The starting design was a 120-residue nanobody that sat against a largely helical surface of an HhH-GPD family protein from Candidatus Kaiserbacteria.

Target sequence: MPWRRTKDPYRILVSEVMLQQTQVSRVSKKYREFLNAYPAVRTLAKAPLADVLRVWSGLGYNRRAKFLYDAAKK

Starting nanobody: QVQLQESGGGLVQPGGSLRLSCAASGSISSFLVMGWYRQDPGKGRELVALINASGGTLYAGSVKGRFTISRDNAKNTVYLEMSSLKPEDTAVYYCNALRLDPSYGLEQFWGQGTQVTVSS

Predicted complex (target, then binder):
Amino acid sequence: MPWRRTKDPYRILVSEVMLQQTQVSRVSKKYREFLNAYPAVRTLAKAPLADVLRVWSGLGYNRRAKFLYDAAKK
Amino acid sequence: QVQLQESGGGLVQPGGSLRLSCAASGSISSFLVMGWYRQDPGKGRELVALINASGGTLYAGSVKGRFTISRDNAKNTVYLEMSSLKPEDTAVYYCNALRLDPSYGLEQFWGQGTQVTVSS
């Protein structure tokens, strides 16, 4: 699992949030896609929410994407 | 160096309640995310609840509706109010916090843990 190999707190946070209420098999692909688009918290903070939700598409439970986005906007 | 200290754990009967506290040595307003994880012996840590700086919350499915996470910036403390406790909730509970470092990105901090035991 890609999230098992990292010690980066941002990447760990992303994986933990994705794994809530989503099957592991679906998370593996979306995890890589999300981190390719938003490799750091600052990159996520600058993105439009609509773009973040588009990248999140397929995972469901958009509250999780909003949670991450709002944390990053701090 | 931020230090996190958990308290409020203990032994409680099934159906009981406990309130865990996580006191930070510095301002929690600087943290993007704080939360609680728990760990059974020989297993990895499991996410329990998260709270972000905007007050948004997320819960693991196994605790949703029974646990409430909250924060008090004036006291630099995050709480986990646990109700309707089950034997399955028995674990060491760890406080976790993430702070943005301008040079290195997110820094992660852990408390030392507090034991919660739910047993009849």
């Amino acid at each position: 699992m890609p999230w098992r190999r990292t010690k980066d707190p941002y990447r760990i946070l992303v994986s933990e949030v994705m794994l809530q209420q989503t099957q592991v098999s679906r998370v593996s692909k979306k995890y890589r896609e999300f981190l390719n688009a938003y490799p750091a918290v600052r990159t996520l903070a600058k993105a439009p929410l609509a773009d973040v939700l588009r990248v999140w598409s397929g995972l469901g439970y958009n509250r999780r994407a909003k949670f991450l986005y709002d944390a990053a906007k701090k | 160096q931020v230090q996190l200290q958990e308290s409020g754990g203990g032994l409680v009967q099934p159906g009981g309640s406990l309130r865990l506290s996580c006191a930070a040595s510095g301002s929690i307003s600087s943290f993007l995310v704080m939360g609680w994880y728990r760990q059974d012996p020989g297993k990895g840590r499991e996410l329990v609840a998260l709270i972000n700086a905007s007050g948004g919350t997320l819960y693991a499915g196994s605790v949703k509706g029974r646990f409430t996470i909250s924060r008090d910036n004036a006291k630099n403390t995050v709480y986990l109010e646990m109700s309707s406790l089950k034997p399955e909730d028995t674990a060491v509970y760890y406080c976790n916090a993430l702070r943005l470092d301008p040079s290195y990105g997110l820094e992660q901090f852990w408390g030392q843990g507090t034991q919660v035991t739910v047993s009849s």

All structures and outcomes described here were computed predictions, and none was tested experimentally. Residues are numbered sequentially along each chain, without an antibody numbering scheme.

The binder's Val33 in CDR1 and Leu50, Asn52 and Leu58 in CDR2 gathered around target Phe67. CDR1 also reached target Ala71 and Lys74, while CDR3 covered target Pro9, Tyr10, Leu13 and Val41. From the framework, Tyr37 and Leu47 met target Glu16 and Gln20.

The first trial swapped binder Ala53 to Ser in CDR2 and Tyr104 to Asp in CDR3. The alanine had rested against target Lys74, and the tyrosine had no steady partner. The predicted effect on binding was favorable, and the variant became the parent sequence, the design on which further swaps were made. Ser53 stayed against Lys74, while Asp104 formed a salt bridge with target Arg42. That charge pairing was the likelier source of the gain, although the swaps were not separated.

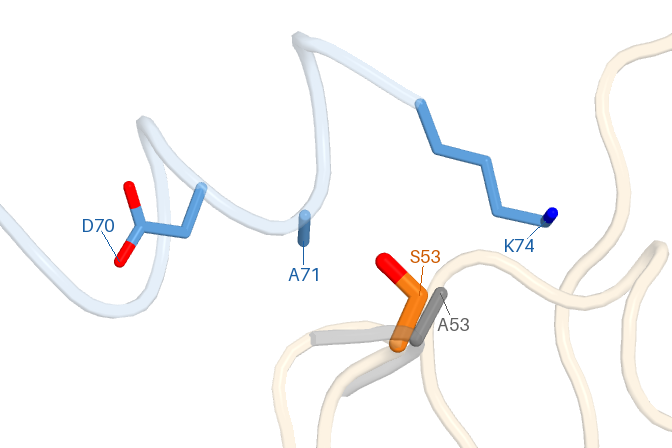
Ala53 to Ser, with the old side chain in gray, the new one in orange, and target Asp70, Ala71 and Lys74 in blue. Throughout, dashed lines are the polar contacts of just the one model drawn; the text counts only contacts that most of the models share.

The second trial changed Leu106 to Ile and Gln108 to Val in CDR3. Both had touched target Pro9, and the leucine also met target Tyr10 and Val41. Binding after these swaps was predicted to be weaker, and they were dropped. The new residues kept the same partners and binder Tyr37 gained a hydrogen bond to target Glu16, but CDR1 lost its backbone hydrogen bond to target Lys74 and its contact with target Leu13. The β-branched side chains may have shifted how the binder sat.

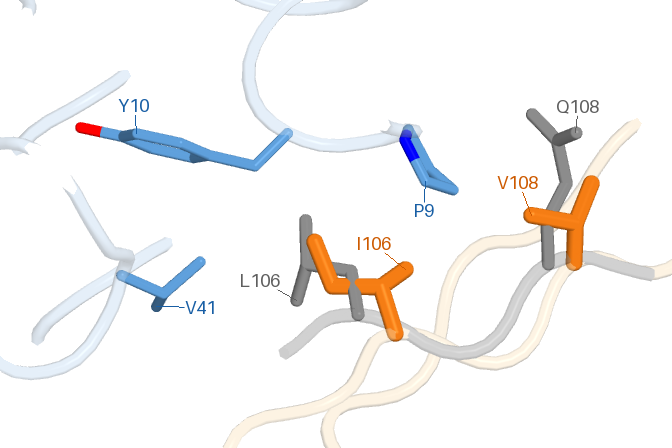
Leu106 to Ile and Gln108 to Val beside target Pro9, Tyr10 and Val41.

In CDR2, the third trial combined Leu58 to Lys with Tyr59 to Val. The leucine had lain against target Val17, Arg64 and Phe67, whereas the tyrosine only grazed target Gln20. The variant was expected to bind far less tightly than the parent sequence and was discarded. No reliable pose emerged. A positive charge was plausibly ill suited to a hydrophobic site bordered by arginine.

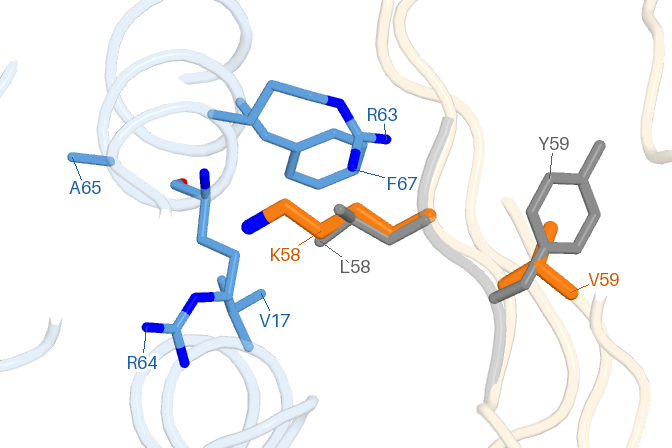
Leu58 to Lys and Tyr59 to Val, laid onto the earlier pose, with target Val17, Arg63, Arg64 and Phe67.

The fourth trial swapped binder Gly56 to Gln, where the glycine had only brushed target Phe67. The computed change was an increase in binding, and the swap was kept. Gln56 lay against target Asp70 and hydrogen-bonded to it, and binder Tyr37 settled against target Glu16. The amide side chain probably helped by reaching a carboxylate that glycine could not.

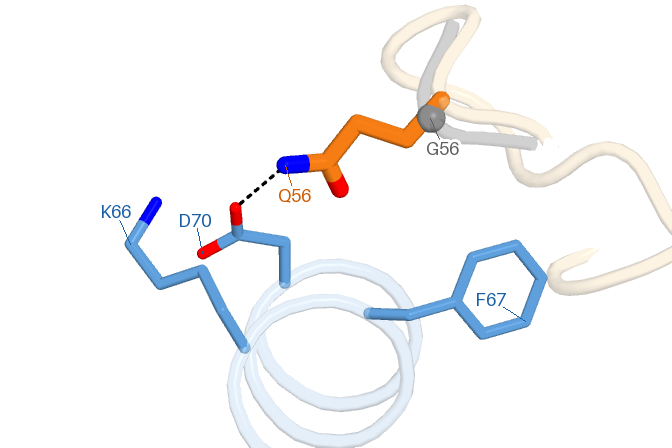
Gln56 in place of Gly56, near target Lys66, Phe67 and Asp70.

The fifth trial changed binder Gln56 to Arg and Tyr59 to Phe, replacing the partner of target Asp70 and a marginal neighbor of target Gln20. Relative to the parent sequence, the pair made the modelled interaction weaker and was not retained. Arg56 formed a salt bridge with Asp70 and touched target Lys66 and Phe67, while Phe59 remained peripheral. Proximity to the positive lysine may have offset the new bridge.

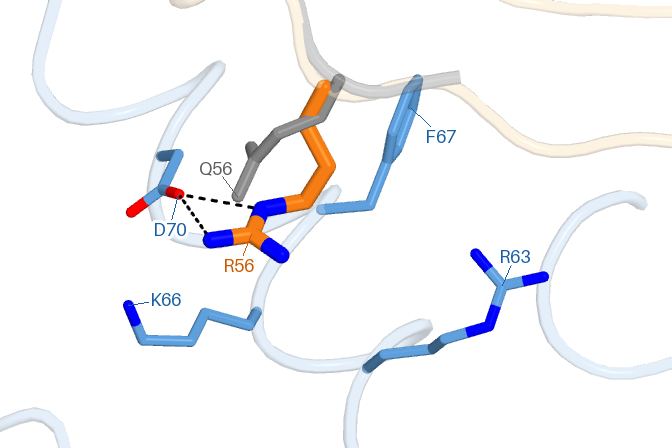
Gln56 to Arg among target Arg63, Lys66, Phe67 and Asp70.

The sixth trial paired binder Asn52 to Thr with Gln56 to Gly. The asparagine had touched target Phe67 and Ala71 and hydrogen-bonded to the Phe67 backbone, and the glutamine had bonded to target Asp70. The predicted effect was unfavorable, so the parent sequence stood. Thr52 kept the packing, but both hydrogen bonds disappeared, as did a backbone bond between binder Thr57 and target Arg63. Binder Val33 also left target Leu13 and Phe67, suggesting a wider loosening.

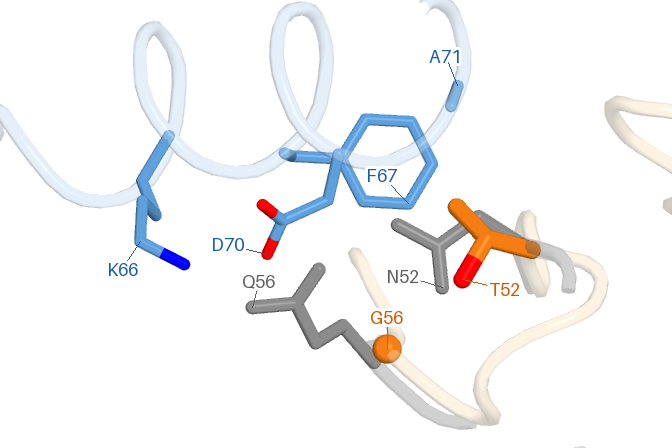
Asn52 to Thr and Gln56 to Gly with target Phe67, Asp70 and Ala71.

The seventh trial swapped Leu50 to Val and Ile51 to Val in CDR2. The leucine had pressed against target Phe67, which the isoleucine scarcely reached. Binding afterward was predicted to be weaker, and neither swap was kept. The contacts were essentially unchanged and offered no explanation, though shorter side chains may have fitted the ring less snugly.

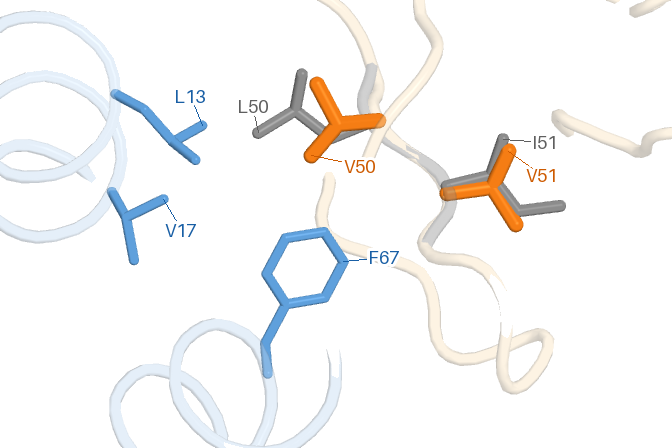
Leu50 to Val and Ile51 to Val near target Leu13, Val17 and Phe67.

The eighth trial changed binder Thr57 to Ser and Leu58 to Gln. The threonine had made the backbone hydrogen bond with target Arg63, and the leucine had contacted target Val17, Arg64 and Phe67. This variant was expected to bind much less tightly and was set aside. It could not be placed with confidence. As with lysine earlier, a polar replacement for Leu58 was the likely difficulty, although neither was tried alone.

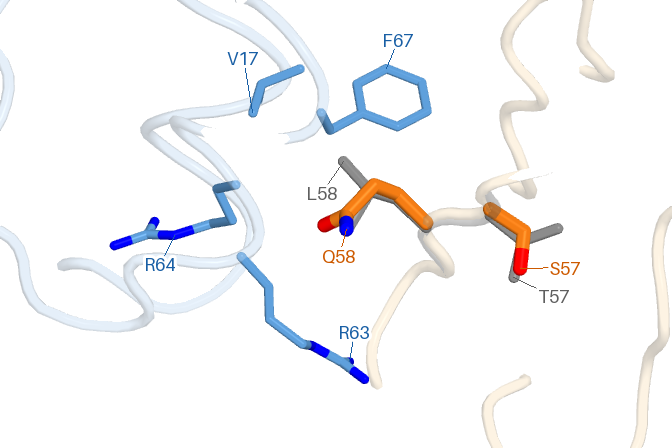
Thr57 to Ser and Leu58 to Gln with target Val17, Arg63, Arg64 and Phe67.

The ninth trial swapped binder Val33 to Tyr and Asn52 to Tyr. Both had touched target Phe67, with the valine also on target Leu13 and the asparagine on target Ala71. The computed result was a large decrease in binding, and the parent sequence was retained. The variant had no dependable pose, perhaps because the added rings could not fit around Phe67.

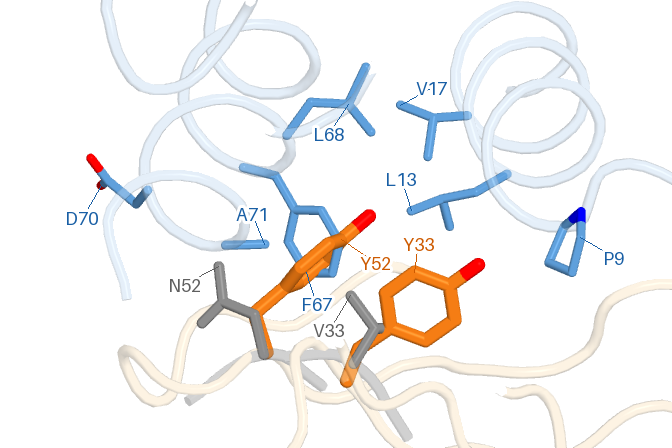
Val33 to Tyr and Asn52 to Tyr, laid onto the earlier pose, with target Leu13, Phe67 and Ala71.

The tenth trial joined Phe31 to Tyr in CDR1 with Leu106 to Trp in CDR3. The phenylalanine had skimmed target Lys74, and the leucine had covered target Pro9, Tyr10 and Val41. Compared with the parent sequence, the predicted interaction was far weaker, and the swaps were dropped. Tyr31 had no steady contact. Trp106 additionally reached target Leu13, but binder Leu32 and Asn52 both lost target Ala71, as though the bulky indole had levered them away.

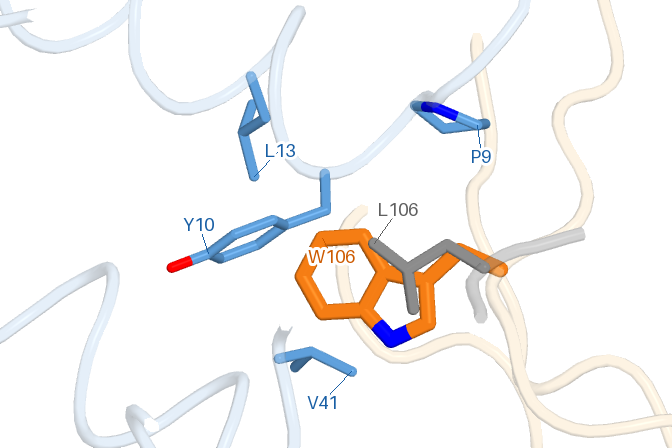
Leu106 to Trp beside target Pro9, Tyr10, Leu13 and Val41.

The eleventh trial combined Asn52 to Thr in CDR2 with Leu98 to Lys in CDR3. The asparagine had bonded to the backbone of target Phe67, and the leucine had touched target Leu13. The modelled effect on binding was favorable, and both swaps were carried forward. Binder Thr52 and Ser54 now hydrogen-bonded to target Asp70 in place of Gln56, which still lay against it. Lys98 touched target Pro9 and Leu13, and binder Tyr37 bonded to target Glu16, although binder Val33 lost Leu13. The reorganized bonding around Asp70 may have helped, but the lysine's share could not be separated.

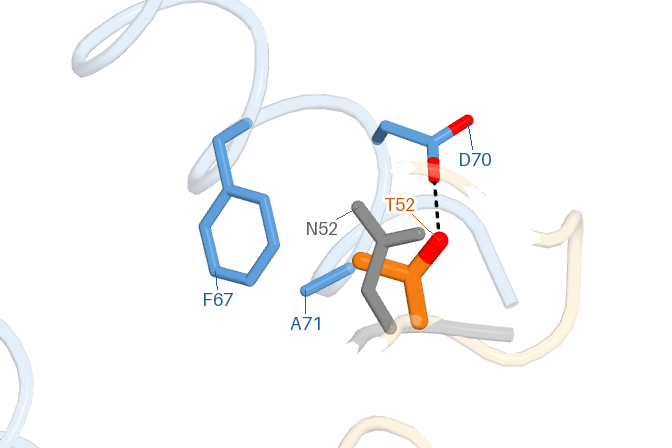
Asn52 to Thr with target Phe67, Asp70 and Ala71.

The twelfth trial swapped Leu32 to Phe in CDR1, where the leucine had met target Ala71, Ala72 and Lys74. Binding after the swap was predicted to be much weaker, so leucine stayed. The ring kept the alanines and reached target Leu13 and Val41, but both it and binder Ser53 lost Lys74. The larger side chain apparently gained new neighbors at the expense of the existing fit.

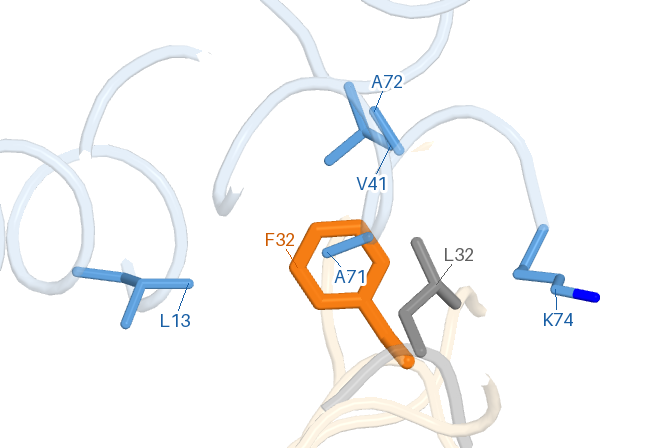
Leu32 to Phe among target Leu13, Val41, Ala71, Ala72 and Lys74.

The thirteenth trial changed binder Ser30 to Thr and Leu32 to Gly. The serine had only grazed target Lys74, while the leucine lay against it and target Ala71 and Ala72. The variant was expected to bind far less tightly than the parent sequence and was discarded. Its pose was uncertain, most plausibly because glycine removed the hydrophobic side chain that seated CDR1.

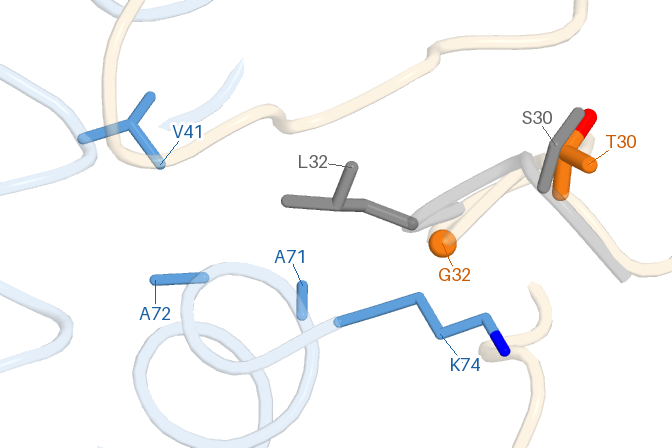
Ser30 to Thr and Leu32 to Gly near target Val41, Ala71, Ala72 and Lys74.

The fourteenth trial swapped binder Tyr59 to Ser and Gly105 to Arg, which had made only glancing contact with target Gln20 and Val41, respectively. Computed binding increased, and the variant became the parent sequence. Ser59 remained marginal, Arg105 found no steady partner, and binder Lys98 lost target Pro9. These contacts did not explain the gain.

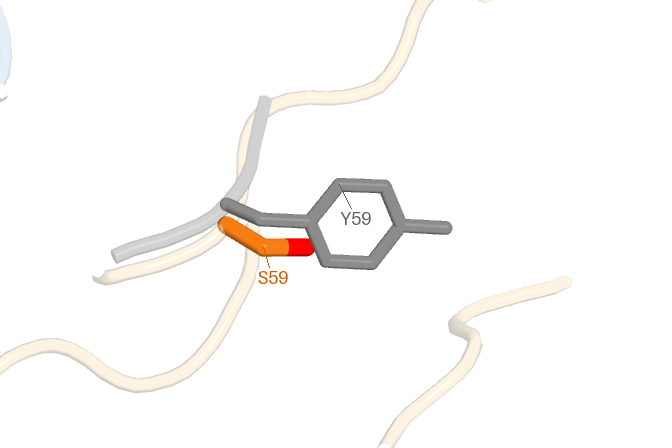
Tyr59 to Ser, with no target residue close enough to be drawn.

The fifteenth trial paired Leu58 to Met in CDR2 with Leu100 to Asn in CDR3. The former leucine had touched target Val17 and Phe67, and the latter target Val41 and Arg42. Relative to the parent sequence, the swaps weakened the predicted interaction and were not kept. Met58 added target Gln20 and Arg64, while Asn100 held Val41 but lost Arg42. Either methionine's flexibility or reduced packing beside the salt bridge could have been responsible.

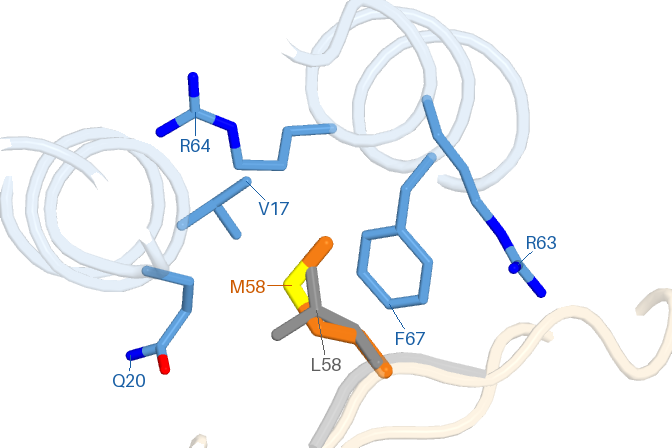
Leu58 to Met with target Val17, Gln20, Arg64 and Phe67.

The sixteenth trial repeated binder Leu32 to Phe in the newer parent sequence, where the leucine touched target Ala71 and Lys74. The predicted effect was strongly unfavorable, and the swap was again dropped. The ring once more exchanged Lys74 for contacts that included target Leu13 and Val41, and this time binder Leu100 lost target Arg42. The repetition suggested a poor match of shape at this position.

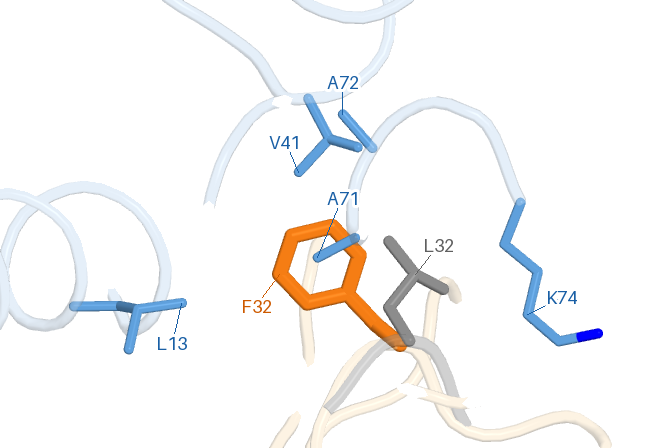
Leu32 to Phe beside target Leu13, Val41, Ala71, Ala72 and Lys74.

The seventeenth trial changed binder Thr52 to Asn and Leu58 to Phe. Both had touched target Phe67, with the threonine also bonded to target Asp70 and the leucine against target Val17. Modelled binding was far weaker afterward, and the parent sequence stood. Asn52 regained the Phe67 backbone, and Asp70 bonded to binder Gln56 instead of Thr52 and Ser54. Phe58 spread onto target Gln20 and Arg64. Crowding by the ring, the altered hydrogen bonds, or both may have caused the loss.

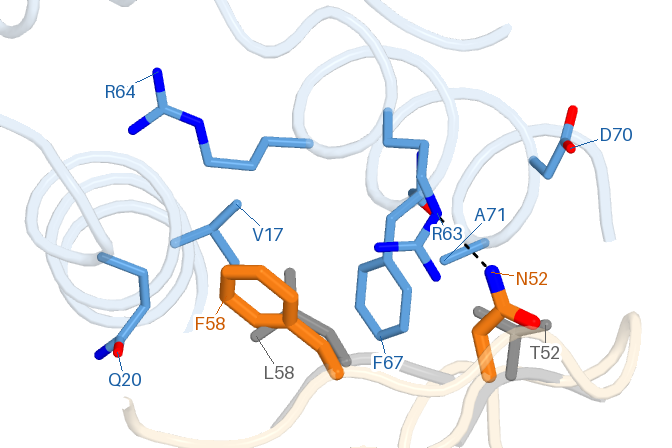
Thr52 to Asn and Leu58 to Phe with target Val17, Gln20, Arg64, Phe67 and Asp70.

The eighteenth trial swapped binder Gln56 to Gly and Asp104 to Tyr. The glutamine had rested on target Asp70, and the aspartate had paired with target Arg42. The variant was expected to bind much less tightly and was not retained. Both replacements made only faint contact, the salt bridge vanished, and binder Leu100 left Arg42. Binder Thr52 and Ser54 also lost their bonds to Asp70. Those bonds had likewise been absent with glycine in the sixth trial, suggesting that Gln56 supported them.

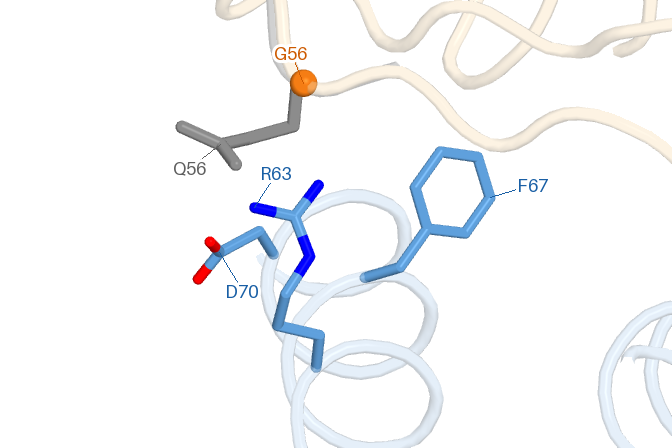
Gln56 to Gly near target Arg63, Phe67 and Asp70.

The best design overall came from the fourteenth trial and was predicted to bind far better than the starting nanobody. It carried Asn52 to Thr, Ala53 to Ser, Gly56 to Gln, Tyr59 to Ser, Leu98 to Lys, Tyr104 to Asp and Gly105 to Arg, and its interface was modelled with confidence.

Final sequence: QVQLQESGGGLVQPGGSLRLSCAASGSISSFLVMGWYRQDPGKGRELVALITSSGQTLSAGSVKGRFTISRDNAKNTVYLEMSSLKPEDTAVYYCNAKRLDPSDRLEQFWGQGTQVTVSS

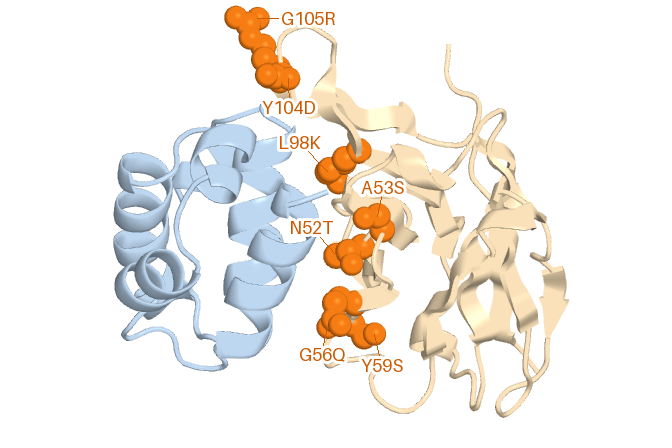
The final complex, with the target in pale blue, the binder in pale orange, and side chains that differ from the start as orange spheres.

The predictions favored a binder that met this target's hydrophobic patches with aliphatic side chains of moderate size. Binder Val33, Leu50 and Leu58 surrounded target Phe67, binder Leu32 lay on target Ala71 and Lys74, and binder Leu100 and Leu106 covered the surface around target Val41. Beside these patches, the predictions favored neutral hydrogen-bonding residues at binder positions 52, 54 and 56 facing target Asp70, and an acidic residue at binder position 104 facing target Arg42. Of the retained swaps, only Gly56 to Gln was isolated as a predicted gain.

The clearest swap to avoid was binder Leu32 to Phe. Paired swaps also argued, less directly, against glycine at binder position 32, polar or aromatic residues at 58, arginine at 56, and large rings at 33, 52 or 106. Touching more of the target often failed to improve predicted binding, and the favored designs preserved the leucines at 32, 50, 58, 100 and 106 while adding polar partners around them.